Side-chain swaps in an antibody Fv against a HEAT repeat protein

The starting design is an antibody Fv that sits across helices of a HEAT repeat domain-containing protein from the Terrabacteria group. All structures and binding effects here are computed, and none has been measured in a lab.

Target: MDNKRWYDKEPTLSLAVSLIKNSKDDVQKKCAEFIKLKAQDFGIVLNSHLFGAFDYVLHRWYDNNEELSEAFLYLKEADDETRKQIAIEIIAFLEKAETV

Starting Fv: VH: DVQLQESGPSLVKPSQTLSLTCSVTGDSIRRRFWSWIRKFPGNRLEYMGYVSTSGVTLYNPSLKSRISITRDTSKNQYYLDLNSVTTEDTATYYCANGSLDYWGQGTLVTVSA VL: DIVLTQSPATLSVTPGNSVSLSCRASQSIGNSLHWYQQKSHESPRLLIKYSSKLQSGIPSRFRGRGRGTRFRLSINSVETEDFGMYFCQQSIDELYTFGGGTKLEIK

Modelled complex:
């Protein structure tokens, strides 16, 4: 079994990713920008060589969404506590996006 | 390390466009989100919006039809344009990064006939 | 918009005494609340991120706590350089909002 479900280990993160997956394309792209904003709140910086093909093809449902693929690289760089914090904020963001 | 400096006019007439520049040193502006914030007389702070690493913008809805935030990565600068100003737009304007831990010095802009 | 209400509006204190500043959010913001200090003619200075994380270079007499809708900033043994404005700011979503501020002044 491979490790392509990097978000399954933590329930809040798993919920956040599921909600993103079930969102419309425009909401997914807005959420991707939000994730990158929040990652910068924690000082997360991507190394440019992490954009290799290996990282690009980790999960098929978002492979063709460049904005979301990049945002998930930020989440993967985060430690477990930071990912959980960002996941909480993703859920709040998506809840607000449905009411607007 | 990262330093921001606002520049632009200190006096703008009503109905004109307020235009400010933020010059950034110590990092490439492509790599971060960049924000504008203003402080009114009476110490009220208002988040105006940002431009993202991919050039996507978010604007405060109270300013949406009047505000534009743009950037020039070759000059390492980003900009605020606020159209159709009134005296209510008199404030100190700050540039900052997306997480608001690096701020410029602020520049007071007075809107007066 | 998420409204942050700071109280009191002004807090007068003799140096050496301790104070506590309040920030209340109109809805739950988890721990996504940050504290800034702004002295006259200066830009805001980040003191505390995410309710309780003291920033590098900030004296340990500053302490933050809270979660949900109620947050406090404490300053133990106020020093003369601590006088100025204090703002809370939420980041639970991308449209950040600030509290109205508390002015800390000498008694």
């Amino acid at each position: 079994m491979d490790n392509k479900r990097w978000y399954d280990k933590e329930p809040t993160l798993s919920l956040a990713v599921s909600l993103i997956k079930n969102s419309k394309d425009d909401v997914q792209k807005k959420c991707a920008e939000f994730i990158k904003l929040k990652a910068q709140d924690f000082g997360i910086v991507l190394n440019s060589h992490l954009f290799g093909a290996f990282d690009y093809v980790l999960h098929r449902w978002y492979d063709n969404n460049e904005e979301l693929s990049e945002a998930f690289l930020y989440l993967k760089e985060a430690d477990d506590e930071t990912r959980k914090q960002i996941a909480i904020e993703i859920i709040a963001f998506l809840e607000k996006a449905e009411t607007v | 390390d990262v330093q921001l400096q606002e520049s632009g006019p200190s006096l703008v007439k009503p109905s004109q466009t307020l235009s400010l520049t933020c010059s950034v040193t110590g990092d490439s502006i492509r790599r971060r989100f960049w924000s504008w914030i203003r402080k009114f007389p009476g110490n009220r702070l208002e988040y105006m919006g940002y431009v993202s690493t991919s050039g996507v913008t978010l604007y405060n809805p109270s300013l949406k039809s009047r505000i534009s935030i743009t950037r020039d990565t070759s000059k390492n600068q980003y900009y605020l344009d606020l159209n159709s100003v009134t005296t209510e737009d008199t404030a100190t304007y700050y540039c900052a990064n997306g997480s608001l831990d690096y701020w410029g010095q602020g520049t007071l802009v007075t809107v007066s006939a | 918009d998420i409204v942050l209400t700071q109280s009191p509006a002004t807090l007068s204190v003799t140096p050496g005494n301790s104070v506590s500043l309040s920030c209340r959010a109109s809805q739950s913001i988890g721990n996504s609340l940050h504290w800034y200090q702004q002295k006259s003619h200066e830009s805001p200075r980040l003191l505390i991120k995410y309710s309780s994380k003291l920033q590098s270079g900030i004296p340990s007499r500053f302490r933050g706590r809270g979660r949900g809708t109620r947050f406090r900033l404490s300053i133990n043994s106020v020093e003369t350089e601590d006088f100025g404005m204090y703002f809370c700011q939420q980041s639970i979503d991308e449209l950040y909002t600030f509290g109205g501020g508390t002015k800390l002044e000498i008694k």

Binder residues carry H: (heavy) or L: (light), target residues have no prefix, and numbering is sequential along each chain. The heavy chain covers E33, K36, L37 and Q40. The light chain meets F34, K38, F42 and a second stretch from Q85 to K96, and both chains reach D41. Each mutant is compared with the parent sequence, meaning the best design so far.

The first mutant, H:F33→I with L:Y50→F, is expected to be a weaker binder. In the parent, H:F33 in CDR-H1 lies against K36, L37 and Q40, while L:Y50 in CDR-L2 hydrogen-bonds to D41. The mutant has no reliable pose, so the lost ring and the lost hydroxyl are only suspects.

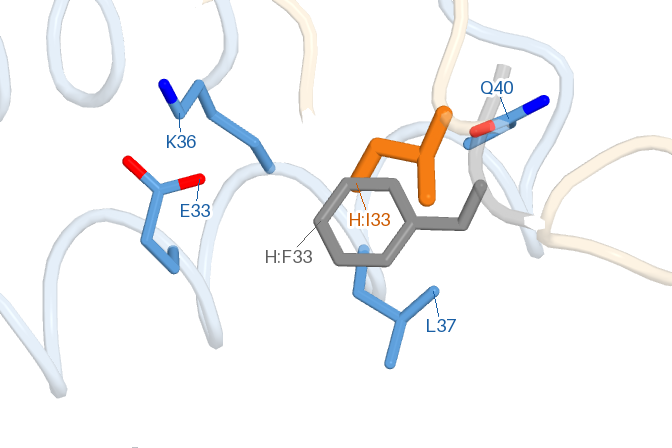
H:F33→I, with the old side chain in gray, the new one in orange, and target residues E33, K36, L37 and Q40 in blue. These views use one predicted model apiece and draw its polar contacts as dashes; the description keeps to bonds found in a majority of the models.

Pairing L:S32→H with L:I92→N is predicted to be deleterious. The serine hydrogen-bonds to E89, and the isoleucine rests on E89 and A92. Histidine may be too bulky there, or asparagine too polar, but the modelled complex is too uncertain to tell.

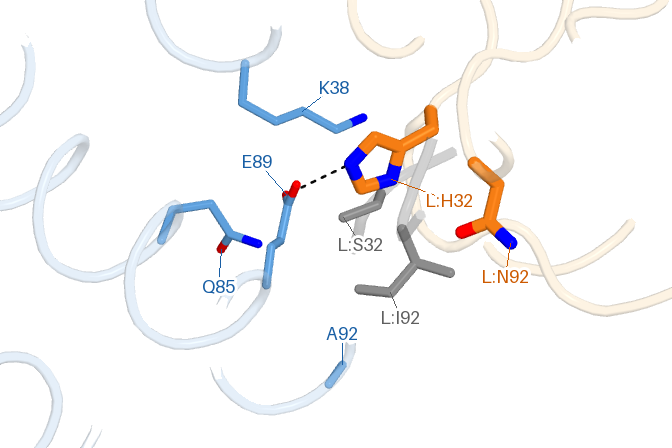
L:S32→H and L:I92→N near K38, Q85, E89 and A92.

L:Y50→G with L:I92→R is expected to hurt. Glycine removes the ring that covers D41, F42 and Q85. Arginine could in principle pair with E89, but no dependable placement emerges to show that it does.

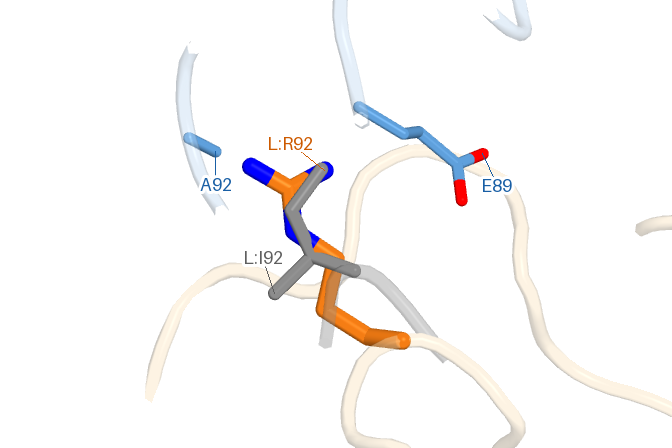
L:I92→R beside E89 and A92.

The mutant carrying H:F33→M and L:S91→P is expected to be a weaker binder. L:S91 in CDR-L3 holds K38 through both its backbone and its side chain. Proline has no hydroxyl and constrains the loop, while methionine replaces a flat ring with a flexible chain. Either could matter, and the new contacts are unresolved.

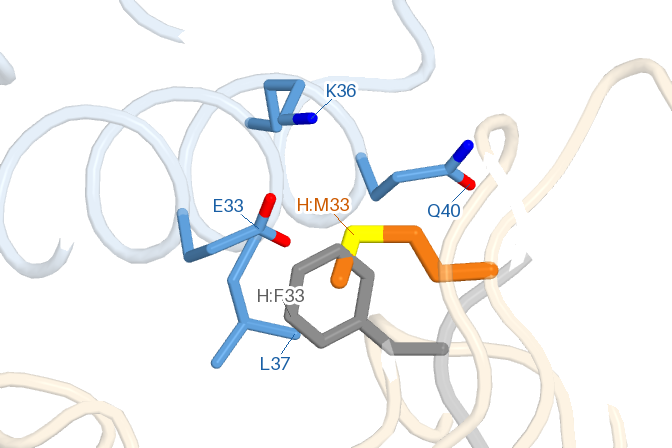
H:F33→M with E33, K36, L37 and Q40.

Combining H:V56→S and L:K49→L is predicted to be deleterious. The valine touches E33, and L:K49, although a framework residue, hydrogen-bonds to the backbone of D41. A leucine side chain cannot make that bond, but without a trustworthy pose neither swap can be singled out.

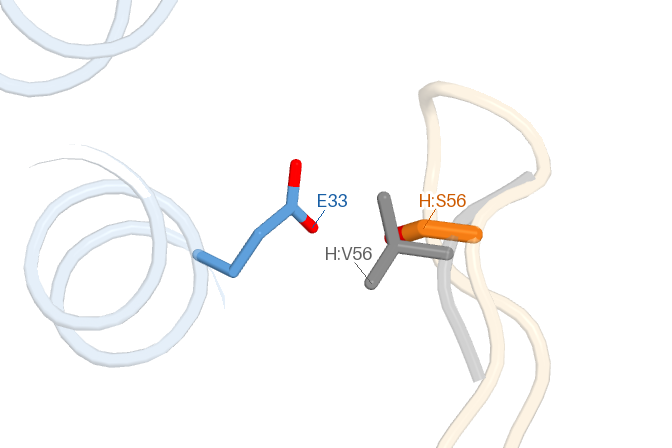
H:V56→S next to E33.

H:T53→D with L:E94→P is expected to help. The threonine in CDR-H2 only grazes K36 and Q40, whereas aspartate lies against K36 and forms a salt bridge with it, despite coming close to the acidic E33 and E70. Proline keeps the glutamate's contacts with F34 and F93, and plausibly suits that aromatic patch better than a charged residue. The credit cannot be divided, and both swaps enter the parent sequence.

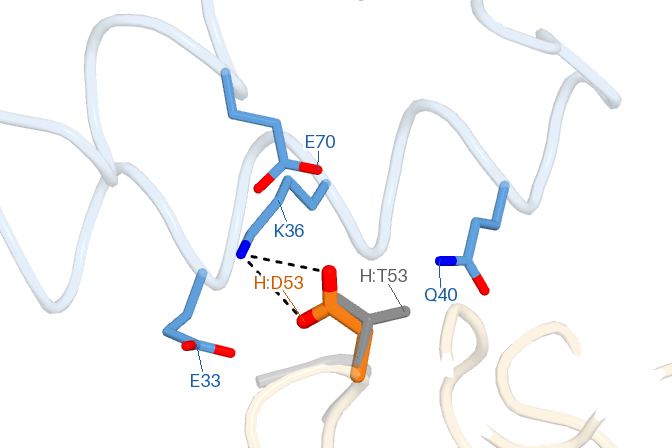
H:T53→D among E33, K36, Q40 and E70.

H:R32→V with L:D93→A is expected to hurt badly. The arginine only brushes Q40, but L:D93 makes a salt bridge with K96 that alanine cannot. Losing that pair seems the likelier cause, though the mutant cannot be placed reliably and the swaps are not separated.

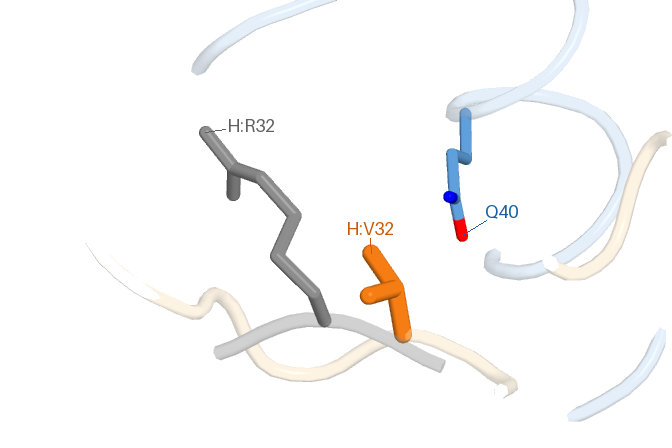
H:R32→V beside Q40.

With H:R32→N and H:F33→Y, the Fv is expected to be a weaker binder. Asparagine stays as marginal to Q40 as arginine. Tyrosine keeps L37 and gains a hydrogen bond to D41, but gives up the phenylalanine's contacts with E33, K36 and Q40. Despite some gains elsewhere, H:D53 loses its packing against K36 and L:K49 its bond to D41. The added hydroxyl may draw the ring away from a better position.

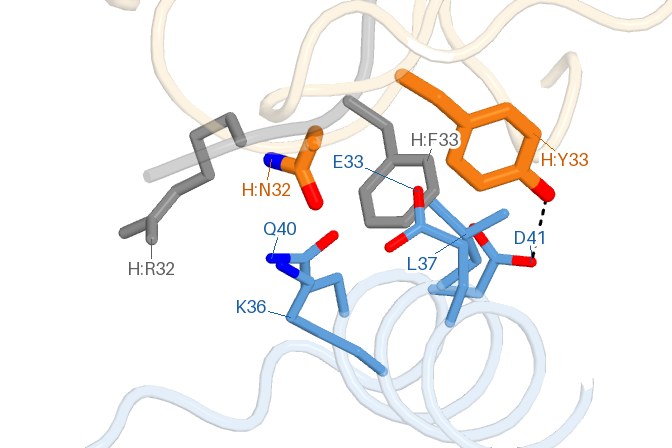
H:F33→Y and H:R32→N with E33, K36, L37, Q40 and D41.

The pair H:F33→H and L:Y50→L is predicted to be strongly deleterious. In the current parent, L:Y50 hydrogen-bonds to K38 and E89 and lies against F42, Q85 and E89. No credible pose is found, but a smaller, more polar ring on one chain and no ring on the other probably disturb both halves of the interface.

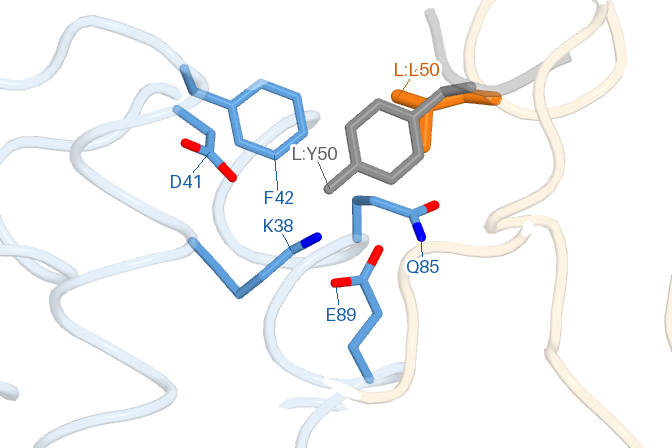
L:Y50→L near K38, D41, F42, Q85 and E89.

H:R32→K with L:G30→H is predicted to be beneficial. Lysine keeps the positive charge and settles against Q40, which arginine hardly reaches. Histidine in CDR-L1 meets I88, where glycine has no steady contact, so a wider footprint may contribute. Around E33, H:Y50 and H:S52 gain contacts, H:S54 loses its hydrogen bond, and H:D53 is no longer close to that like charge. Both swaps are kept.

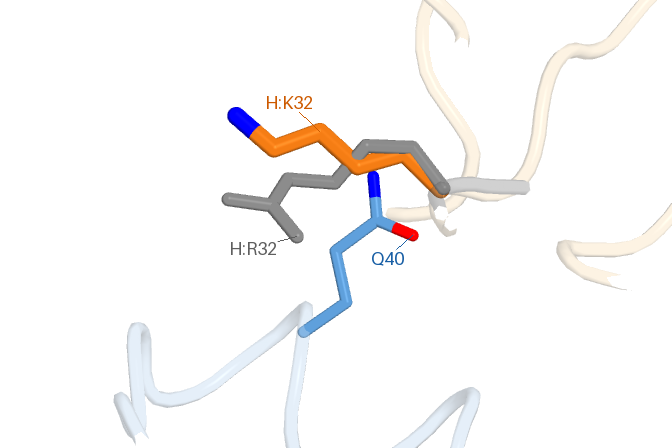
H:R32→K beside Q40.

The mutant with H:V56→S and H:S99→G is expected to be a stronger binder. Serine turns a nonpolar contact with E33 into a hydrogen bond, a natural match for a carboxylate. Glycine in CDR-H3 largely withdraws from D41, L:Y50 loses a bond to D41, and the CDR-H1 contacts with Q40 rearrange. Both swaps join the parent sequence. The earlier result with H:V56→S may therefore reflect L:K49→L, although the background also differs.

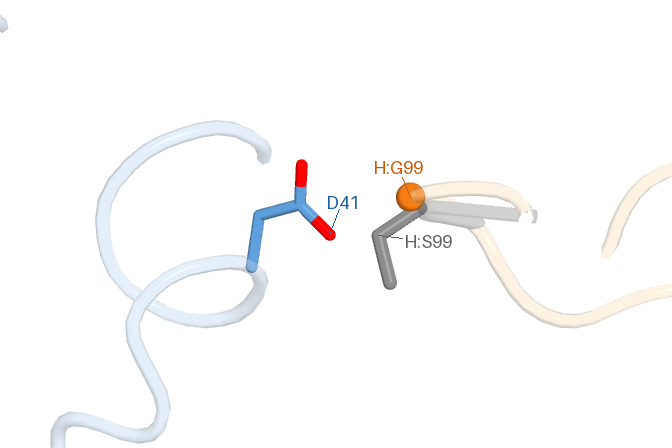
H:S99→G next to D41.

Making H:Y50→G and L:S91→P together is expected to give a much weaker binder. Glycine strips away a ring and a hydroxyl that both engage E33, and proline removes the hydroxyl that binds K38. Losing two polar anchors would fit the result, but there is no reliable structure to confirm it.

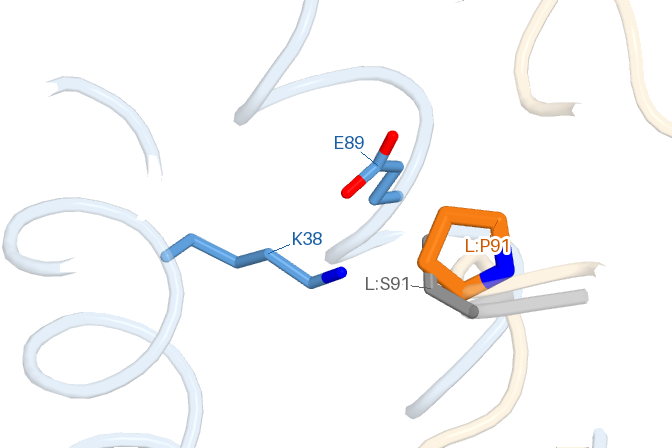
L:S91→P near K38 and E89.

H:D53→Q with L:I92→Y is predicted to be strongly deleterious. Glutamine still lies against K36 but cannot form the salt bridge. Tyrosine touches only A92, just as isoleucine does, so its extra bulk finds no new partner. The missing charge is the clearest change, though a poor fit for tyrosine cannot be excluded.

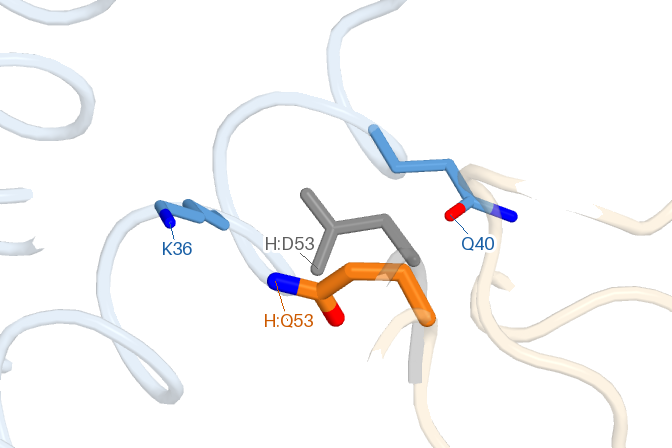
H:D53→Q with K36 and Q40.

The combination of H:S52→D and H:G99→N is expected to hurt. Asparagine gains packing and a hydrogen bond at D41, which looks attractive on its own. However, aspartate replaces a donor to E33 with a like charge, and H:S56 loses its bond to E33 as well. Repulsion there probably outweighs any gain at D41.

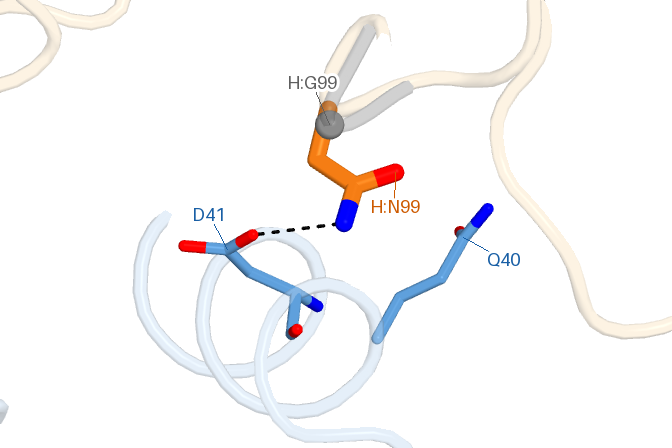
H:G99→N beside Q40 and D41.

L:Y50→F with L:Y96→R is expected to give a weaker binder. Phenylalanine keeps F42 but loses the contacts with Q85 and E89, including the hydrogen bond to E89. Arginine lies against L37, which L:Y96 only skims, and forms a salt bridge with D41, but it also sits near the positive K38. That repulsion or the lost hydroxyl may cost more than the new bridge returns.

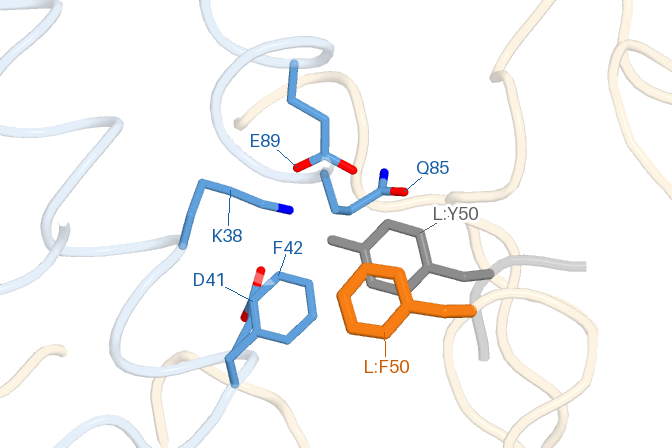
L:Y50→F among K38, D41, F42, Q85 and E89.

H:Y50→H together with L:Y96→Q is predicted to be deleterious. Neither new residue holds a steady contact, so the tyrosines' grip on E33 and light touch on L37 both go. H:S54 picks up a bond to E33, but H:S52 loses packing there, as does H:F33 at Q40. The smaller side chains may simply lack the reach.

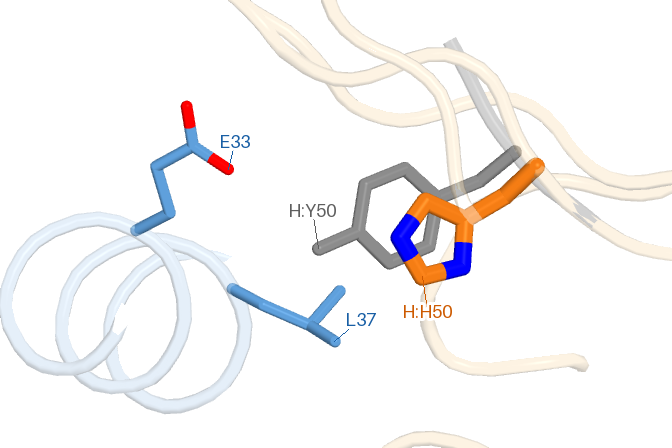
H:Y50→H near E33 and L37.

The best design overall carries H:R32→K, H:T53→D, H:V56→S, H:S99→G, L:G30→H and L:E94→P. It is expected to be a much stronger binder than the start, and its interface is predicted with moderate confidence.

Final Fv: VH: DVQLQESGPSLVKPSQTLSLTCSVTGDSIRRKFWSWIRKFPGNRLEYMGYVSDSGSTLYNPSLKSRISITRDTSKNQYYLDLNSVTTEDTATYYCANGGLDYWGQGTLVTVSA VL: DIVLTQSPATLSVTPGNSVSLSCRASQSIHNSLHWYQQKSHESPRLLIKYSSKLQSGIPSRFRGRGRGTRFRLSINSVETEDFGMYFCQQSIDPLYTFGGGTKLEIK

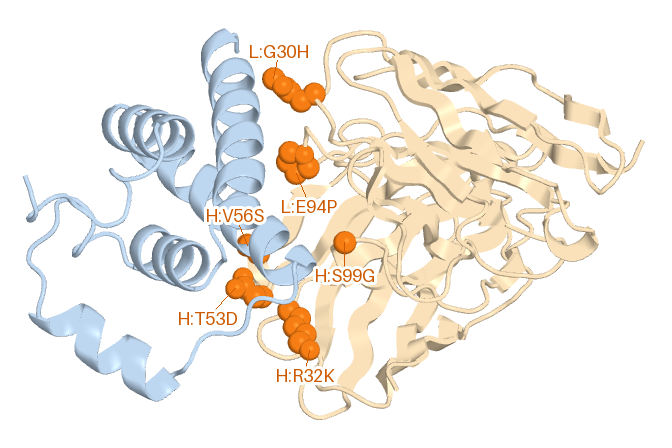
The final complex, with the target in pale blue, the binder in pale orange and the side chains that differ from the start as orange spheres.

Since every swap comes paired with another, preferences at single positions are inferences. On the heavy chain, the predictions favor hydroxyl donors around E33 (H:Y50, H:S52 and H:S56), an acid at H:53 facing K36, and phenylalanine at H:33 spanning E33, K36, L37 and Q40. Lysine at H:32 and glycine at H:99 belong to favored pairs, though their final contacts do not explain why.

On the light chain, they favor tyrosine at L:50 against F42, Q85 and E89, small serines at L:32 and L:91 for E89 and K38, lysine at L:49 for D41, and aspartate at L:93 for K96. The nonpolar surface is met by L:H30 at I88, L:I92 at A92 and L:P94 at F34 and F93.

The predictions argue against replacing the central aromatics, even conservatively, putting proline at L:91, or giving up the salt bridges to K36 and K96. Acids and bases sit side by side on this target, so a new charge needs checking against all its neighbors, and an extra bond to D41 does not make up for contacts lost elsewhere.